# Reading side-chain edits in a minibinder against a Kribbella protein

The target was an effector-binding domain-containing protein from Kribbella.

Target sequence: MRTDHPESRIVHEQPTAVLRATLHRDEVRGWFRTAFDVVAEYLRRHGIAPCGFPFARYHVRADGRFEVEAGFPVAVRISGDRQILPSCLPGGHVVVAWHVGTFEQLGDAYRALDSWLQTEHGARAGDAWEVYHDPPNRTQRWRTEVIQPFRLN

Starting minibinder, 90 residues: NEKSNYEAMIEELGVEPLFFVPYKAILATYGYYIKVAPKSDRALKRQLYKDLRDHMKYMIKKFPKDKEQLKKEQKEDEEAEEKDEKEEEQ

Folding the sequences together gives this model.
């Protein structure tokens, strides 16, 4: 069995170009259908290359609405416009789990991160994000990197 | 009330909406690189279009509720590829 045990690392802040929204449940599917295309088109129009793979970050508010963010990492902070915002993924300590396979099982990665945090006596320090890597051509096995900022207690 | 973001999304939306998000991200990435690829690098463009087609075929199978919209996107991708091939020949 290939094991993808979570690993901690220290990362630098990562500038990003994002589309962001606060959505009702029935709006989320439609929003994600186009969100990455909207950001990618902004980058293309401005001659900006992404410096890594696309990512999403999200959480459910107490009122049941969804705060969602989709985008690409960039080397230098963008100017943005009314839609596309300059943003940043936090630096510091993170723990990372890889998920290889279908998204029905993505919960396994989140459970591995939580288990790792309990074992190491750490706590979440902000929202996790998901980085969507290309599958190898022959396998069509998606690789998703789930990244959780944390603090040691 | 310290559910993971994933657990909260599953409970509120169900499983299906989360499943297509990574595929749309990957499709957008291929779209970007196809549009910025040098016209003279035919091998790169051909490979990018092949990868795009392969991902789109998978998505159409995986997301039956979106089938008609995804087939429309697939057609648009095919038309874009045909236009690129004509421009390269000029």
């Amino acid at each position: 069995m290939r094991t993808d045990h979570p690993e901690s690392r220290i990362v630098h802040e990562q500038p990003t170009a994002v589309l962001r929204a606060t959505l009702h449940r029935d709006e989320v599917r439609g929003w994600f259908r186009t969100a990455f295309d909207v950001v990618a088109e902004y980058l293309r129009r401005h001659g900006i290359a992404p410096c890594g793979f696309p990512f999403a970050r999200y959480h459910v508010r107490a009122d049941g609405r969804f705060e969602v963010e989709a985008g690409f990492p960039v080397a230098v902070r963008i100017s943005g416009d009314r839609q596309i915002l300059p943003s940043c993924l936090p630096g510091g300590h993170v723990v990372v789990a890889w998920h290889v396979g279908t998204f029905e099982q993505l919960g396994d990665a989140y459970r591995a991160l939580d288990s790792w945090l309990q074992t190491e006596h750490g706590a979440r320090a902000g929202d996790a994000w998901e980085v969507y890597h290309d599958p190898p051509n022959r396998t069509q096995r998606w690789r998703t990197e789930v990244i959780q900022p944390f603090r040691l207690n | 009330n310290e559910k993971s973001n994933y657990e909260a999304m599953i409970e509120e939306l169900g499983v299906e909406p989360l499943f297509f998000v990574p595929y749309k991200a990957i499709l957008a990435t291929y779209g970007y690189y196809i549009k910025v690829a040098p016209k003279s690098d035919r091998a790169l463009k051909r490979q990018l279009y092949k990868d795009l087609r392969d991902h789109m075929k998978y998505m159409i199978k995986k997301f039956p509720k979106d089938k008609e919209q995804l087939k429309k996107e697939q057609k648009e991708d095919e038309e874009a590829e045909e236009k690129d091939e004509k421009e390269e020949e000029q």

All structures and binding outcomes here were computed, and none was measured in an experiment.

## 1. M9I + F20D

M9I + F20D greatly reduced predicted binding, so the starting design remained the running best. In that design, M9 in helix 1 lay against target Y58, V60 and F66, while F20 in helix 2 rested on target R29, F32 and R33. The mutant could not be placed reliably on the target, leaving its contacts unknown. Either branching at position 9 or trading an aromatic ring for a charge at position 20 could have spoiled the fit.

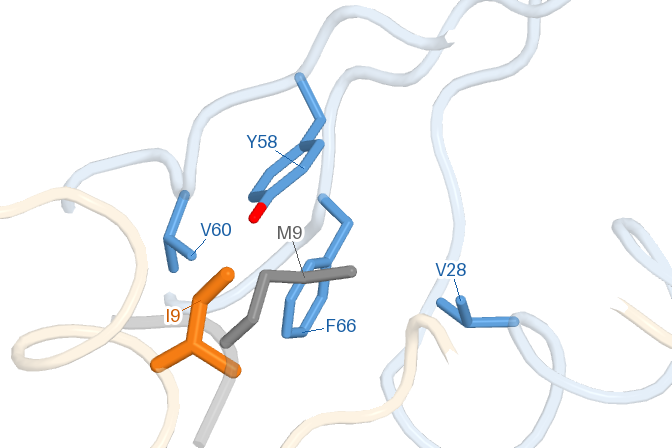
M9I beside target V28, Y58, V60 and F66, with the old side chain gray, the new one orange and target residues blue. Throughout, dashed lines are the polar contacts of just the one model drawn; the description keeps to bonds found in a majority of the models.

## 2. I10E

With I10E, predicted binding improved. I10, in helix 1, had no consistent partner on the target, whereas the glutamate formed a salt bridge with target R111. The new charge pair probably outweighed a lost contact between binder H55 and target P135. The edit was carried forward.

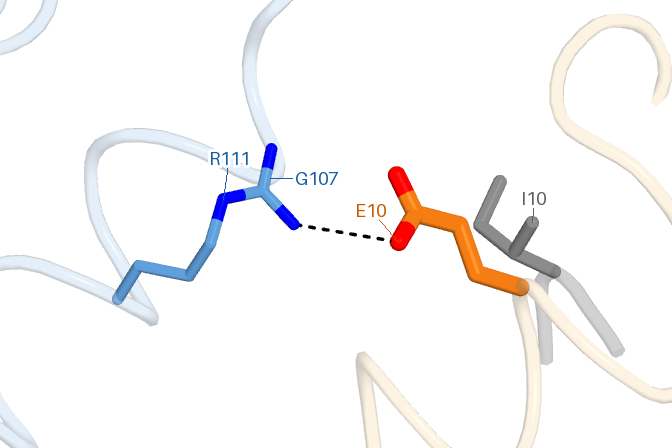
I10E with target G107 and R111.

## 3. F20Y

F20Y left predicted binding essentially unchanged and was not kept. Both rings lay against target R29 and R33, whose long side chains offer a surface for aromatic packing. The extra hydroxyl seemed to matter little, as did a new hydrogen bond from binder N5 to the backbone of target V60.

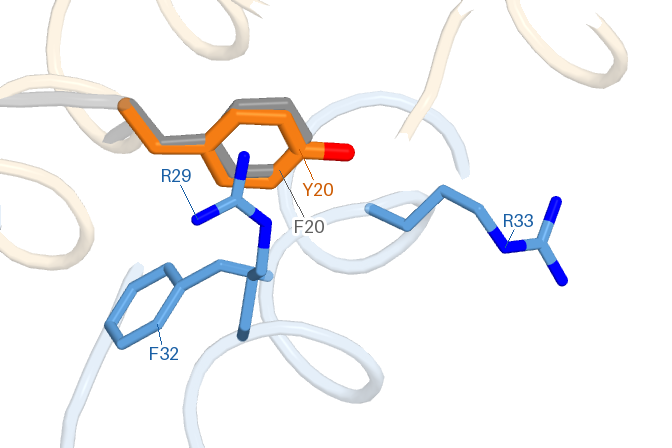
F20Y near target R29, F32 and R33.

## 4. F20W + Y32V

Predicted binding was sharply reduced by F20W + Y32V, and both helix 2 edits were dropped. W20 retained target R29 and R33 and also reached target F32. Binder Y32 had touched target A40, L43, R44 and P50 and hydrogen-bonded to the backbone of target I48. Valine, shorter and without a hydroxyl, lost both that bond and the arginine contact. This was a plausible cause, but the bulkier W20 could have contributed, and binder E10 also lost its salt bridge.

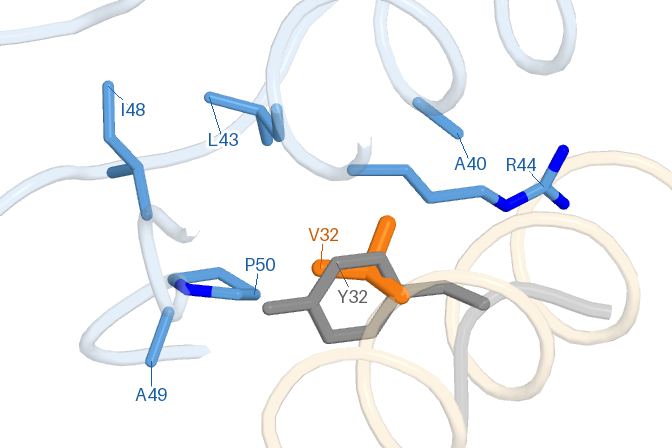
Y32V among target A40, L43, R44, I48, A49 and P50.

## 5. M9F + V36E

M9F + V36E gave greatly reduced predicted binding, and the running best stood. F9 kept methionine's partners, target Y58, V60 and F66, and added target V28. Binder position 36, in helix 2, only grazed target R44 before and after. Elsewhere, binder E10, V15 and Y32 lost contact with target R111, E104 and A40, respectively. A rigid ring at position 9 may have shifted the binder, although neither edit was tested alone.

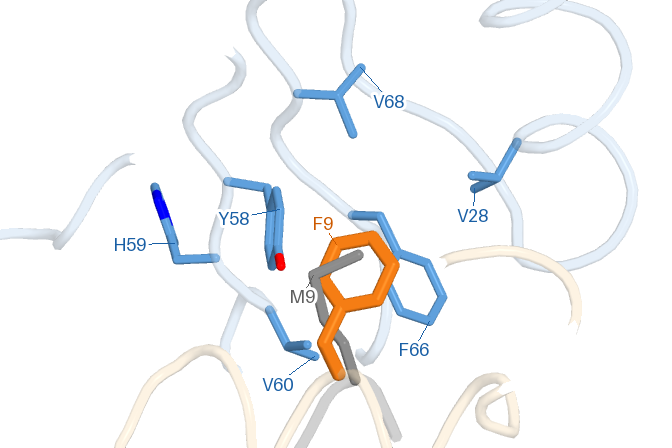
M9F with target V28, Y58, H59, V60, F66 and V68.

## 6. V21I + G31R

V21I + G31R improved predicted binding, and this mutant became the running best. In helix 2, I21 met the same aromatic cluster as valine, target F32, F36 and Y132, and its extra carbon may have filled the space more fully. Further along, G31 had made no lasting contact, while R31 formed a salt bridge with target D37. Either edit or both could explain the gain, which came even though binder E10 lost its bridge to target R111.

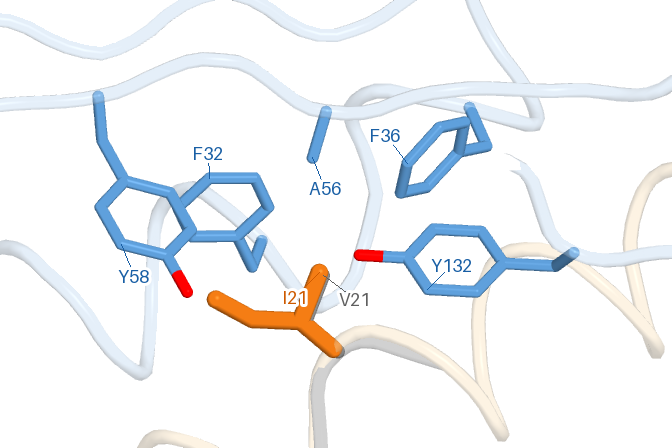
V21I among target F32, F36, A56, Y58 and Y132.

## 7. K3Q

After K3Q, predicted binding was about unchanged, so lysine stayed. K3, in the binder's opening loop, had made a backbone hydrogen bond to target R124, which Q3 merely brushed. That peripheral bond apparently contributed little.

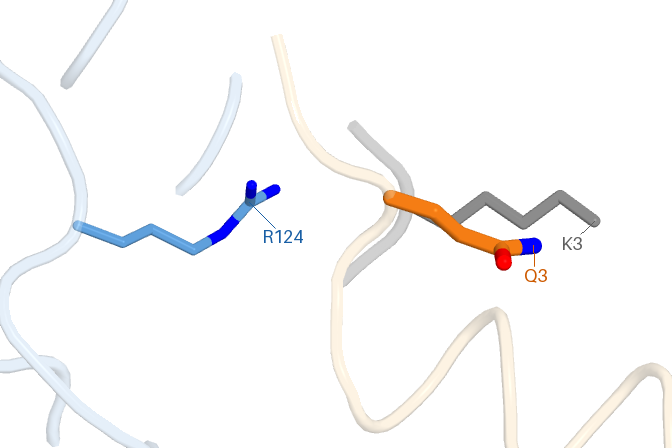
K3Q next to target R124.

## 8. A25E

A25E reduced predicted binding severely and was discarded. In helix 2, the methyl group of A25 had nestled against target F36, P54 and Y132. No dependable bound arrangement emerged for the mutant. Glutamate was probably too large for this mostly nonpolar site, and burying its charge without a partner would be costly.

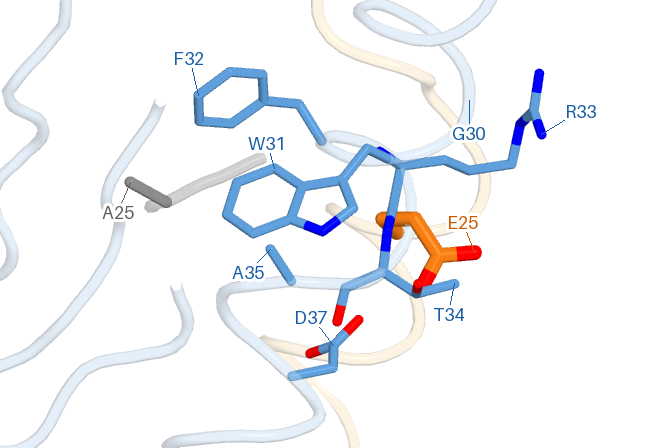
A25E, with the mutant laid onto the earlier design's pose, near target W31, F32, R33 and D37.

## 9. E12L

The E12L mutant showed essentially unchanged predicted binding and was not adopted. In helix 1, E12 had lain against target V60 and F66 and made a backbone hydrogen bond to target R25. Leucine preserved the packing and lost the bond, suggesting that this position did not depend on a charge.

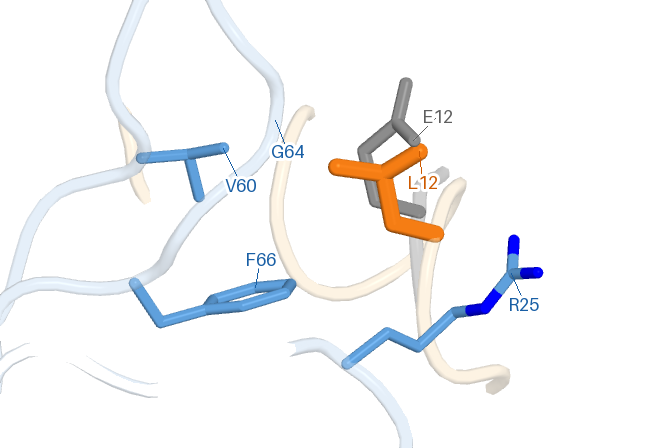
E12L with target R25, V60, G64 and F66.

## 10. P17Q

Predicted binding was roughly unchanged with P17Q, and proline was retained. P17, early in helix 2, had only skimmed target R29, whereas glutamine lay against it and hydrogen-bonded to it. However, binder E16 lost its salt bridge to the same arginine, so one interaction may simply have replaced another.

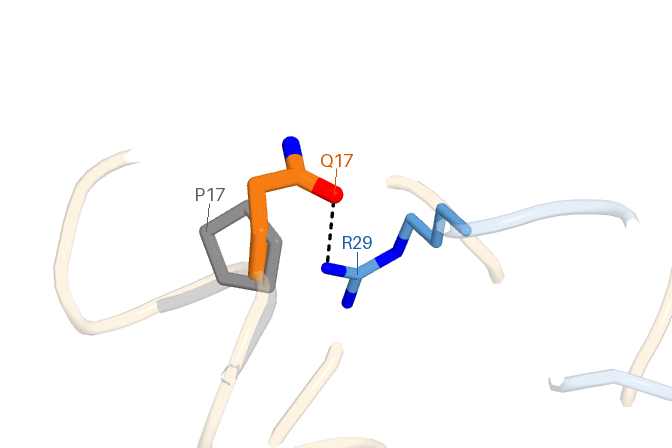
P17Q beside target R29.

## 11. A28V + F63A

A28V + F63A brought a large reduction in predicted binding, and neither edit was kept. V28 touched target F36 and D37 just as alanine had, but nearby in helix 2, R31 lost its bridge to target D37 and I26 lost target F103. In a binder loop, F63A removed only a marginal contact with target R29. Branched valine may have wedged the helix away, though removing the phenylalanine could also have disturbed the binder's own fold.

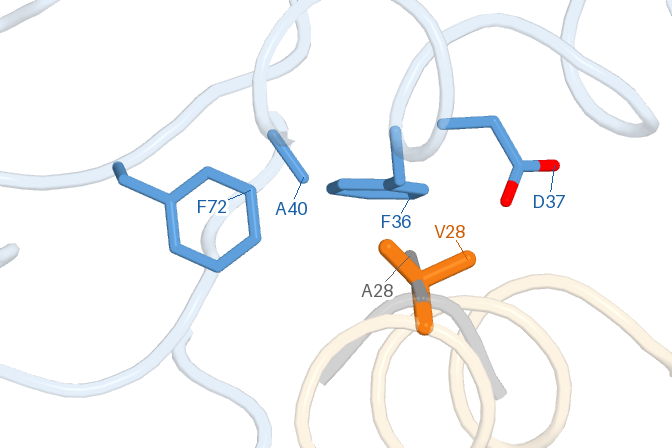
A28V with target F36, D37, A40 and F72.

## 12. Y32W

Y32W reduced predicted binding, leaving the running best in place. Tryptophan kept target A40 and P50 and gained target A49, but gave up target L43, R44 and the hydrogen bond to the I48 backbone. This single edit suggested that tyrosine's shape and reach suited the site better than a larger ring, and it fitted the loss seen with valine in mutant 4.

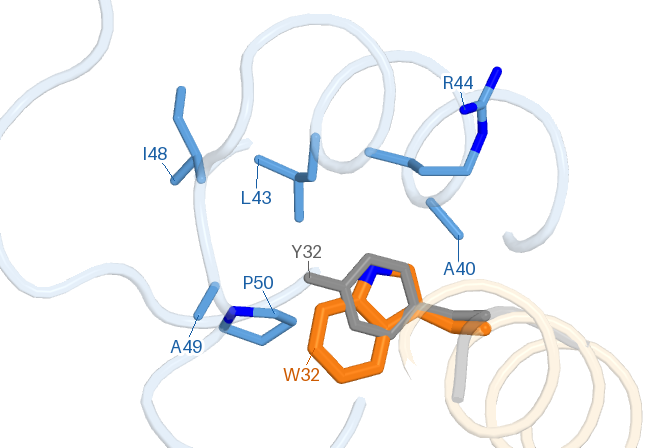
Y32W among target A40, L43, R44, I48, A49 and P50.

## 13. E12Y + E16V

With E12Y + E16V, predicted binding was reduced, and the pair was set aside. Y12 retained target F66, exchanged target V60 for Y58, and lost the backbone hydrogen bond to target R25. In helix 2, E16V removed the salt bridge to target R29. Mutant 10 had lost that bridge at no evident cost, but there glutamine supplied a substitute. The uncompensated loss, the bulk of Y12, or both might have been responsible.

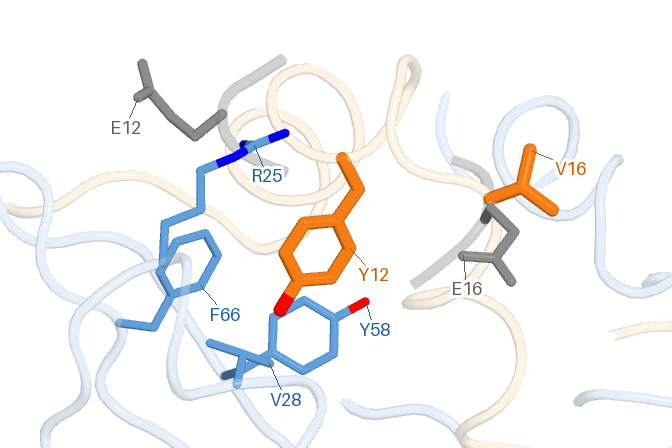
E12Y + E16V, with the old binder laid onto the new pose, near target R25, V28, Y58 and F66.

## 14. F19A + K24Q

Predicted binding improved with F19A + K24Q, and both helix 2 edits joined the running best. A19 still touched target F103 and E104 despite its small size, and binder V15 regained contact with target E104. Q24 stayed against target R33 but lost lysine's hydrogen bond to that residue's backbone. The contacts alone did not explain the gain. Removing a ring may have eased crowding, or a neutral side chain may have relieved repulsion beside the arginine.

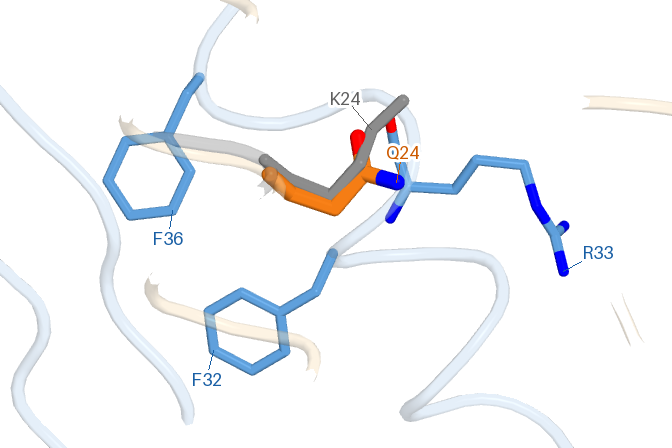
K24Q near target F32, R33 and F36.

## 15. K3L + P22A

K3L + P22A left predicted binding about unchanged and was not carried forward. In the running best, K3 now only grazed target R124, and leucine did likewise. In helix 2, A22 preserved proline's contacts with target F103 and Y132, so either compact side chain seemed adequate. Binder N5 and Y32 lost their hydrogen bonds to the target backbone, suggesting that neither bond was indispensable.

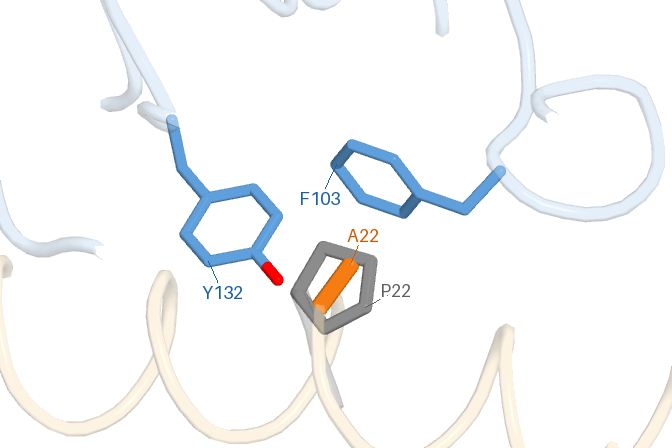
P22A with target F103 and Y132.

## The overall best design

Mutant 14 was the overall best, with greatly improved predicted binding over the start and a confidently modelled interface. It carried I10E + F19A + V21I + K24Q + G31R.

Final sequence: NEKSNYEAMEEELGVEPLAFIPYQAILATYRYYIKVAPKSDRALKRQLYKDLRDHMKYMIKKFPKDKEQLKKEQKEDEEAEEKDEKEEEQ

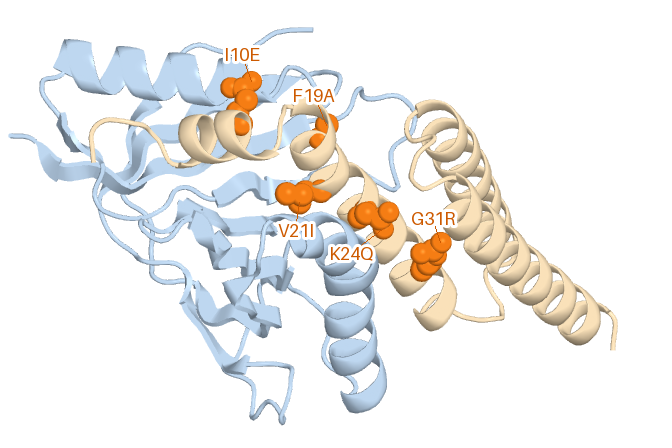
The whole final complex, with the target pale blue, the binder pale orange and side chains that differ from the start as orange spheres.

## What this target wants from a binder

The predictions favored a closely fitted, nonpolar face on binder helix 2. This meant an aliphatic residue at 21 against target F32, F36 and Y132, proline or alanine at 22, and alanine at 25 and probably 28 beside target F36. Phenylalanine or tyrosine served at binder 20 against target R29 and R33, while tyrosine was preferred at binder 32 against target A40, R44 and P50. In helix 1, flexible M9 covered target Y58, V60 and F66, though its replacements were tested only alongside other edits.

Around that core, the favored design had arginine at binder 31 facing target D37, neutral glutamine at 24 beside target R33, and alanine at 19, each introduced as half of a pair. Glutamate at binder 10 improved predicted binding alone, although its salt bridge did not persist. Keeping a polar partner for target R29, such as binder E16, also appeared useful.

The predictions argued most directly against glutamate at binder 25 and tryptophan at 32. Paired edits cast less certain suspicion on branched or aromatic residues at binder 9, aspartate at 20, and valine at 28 or 32.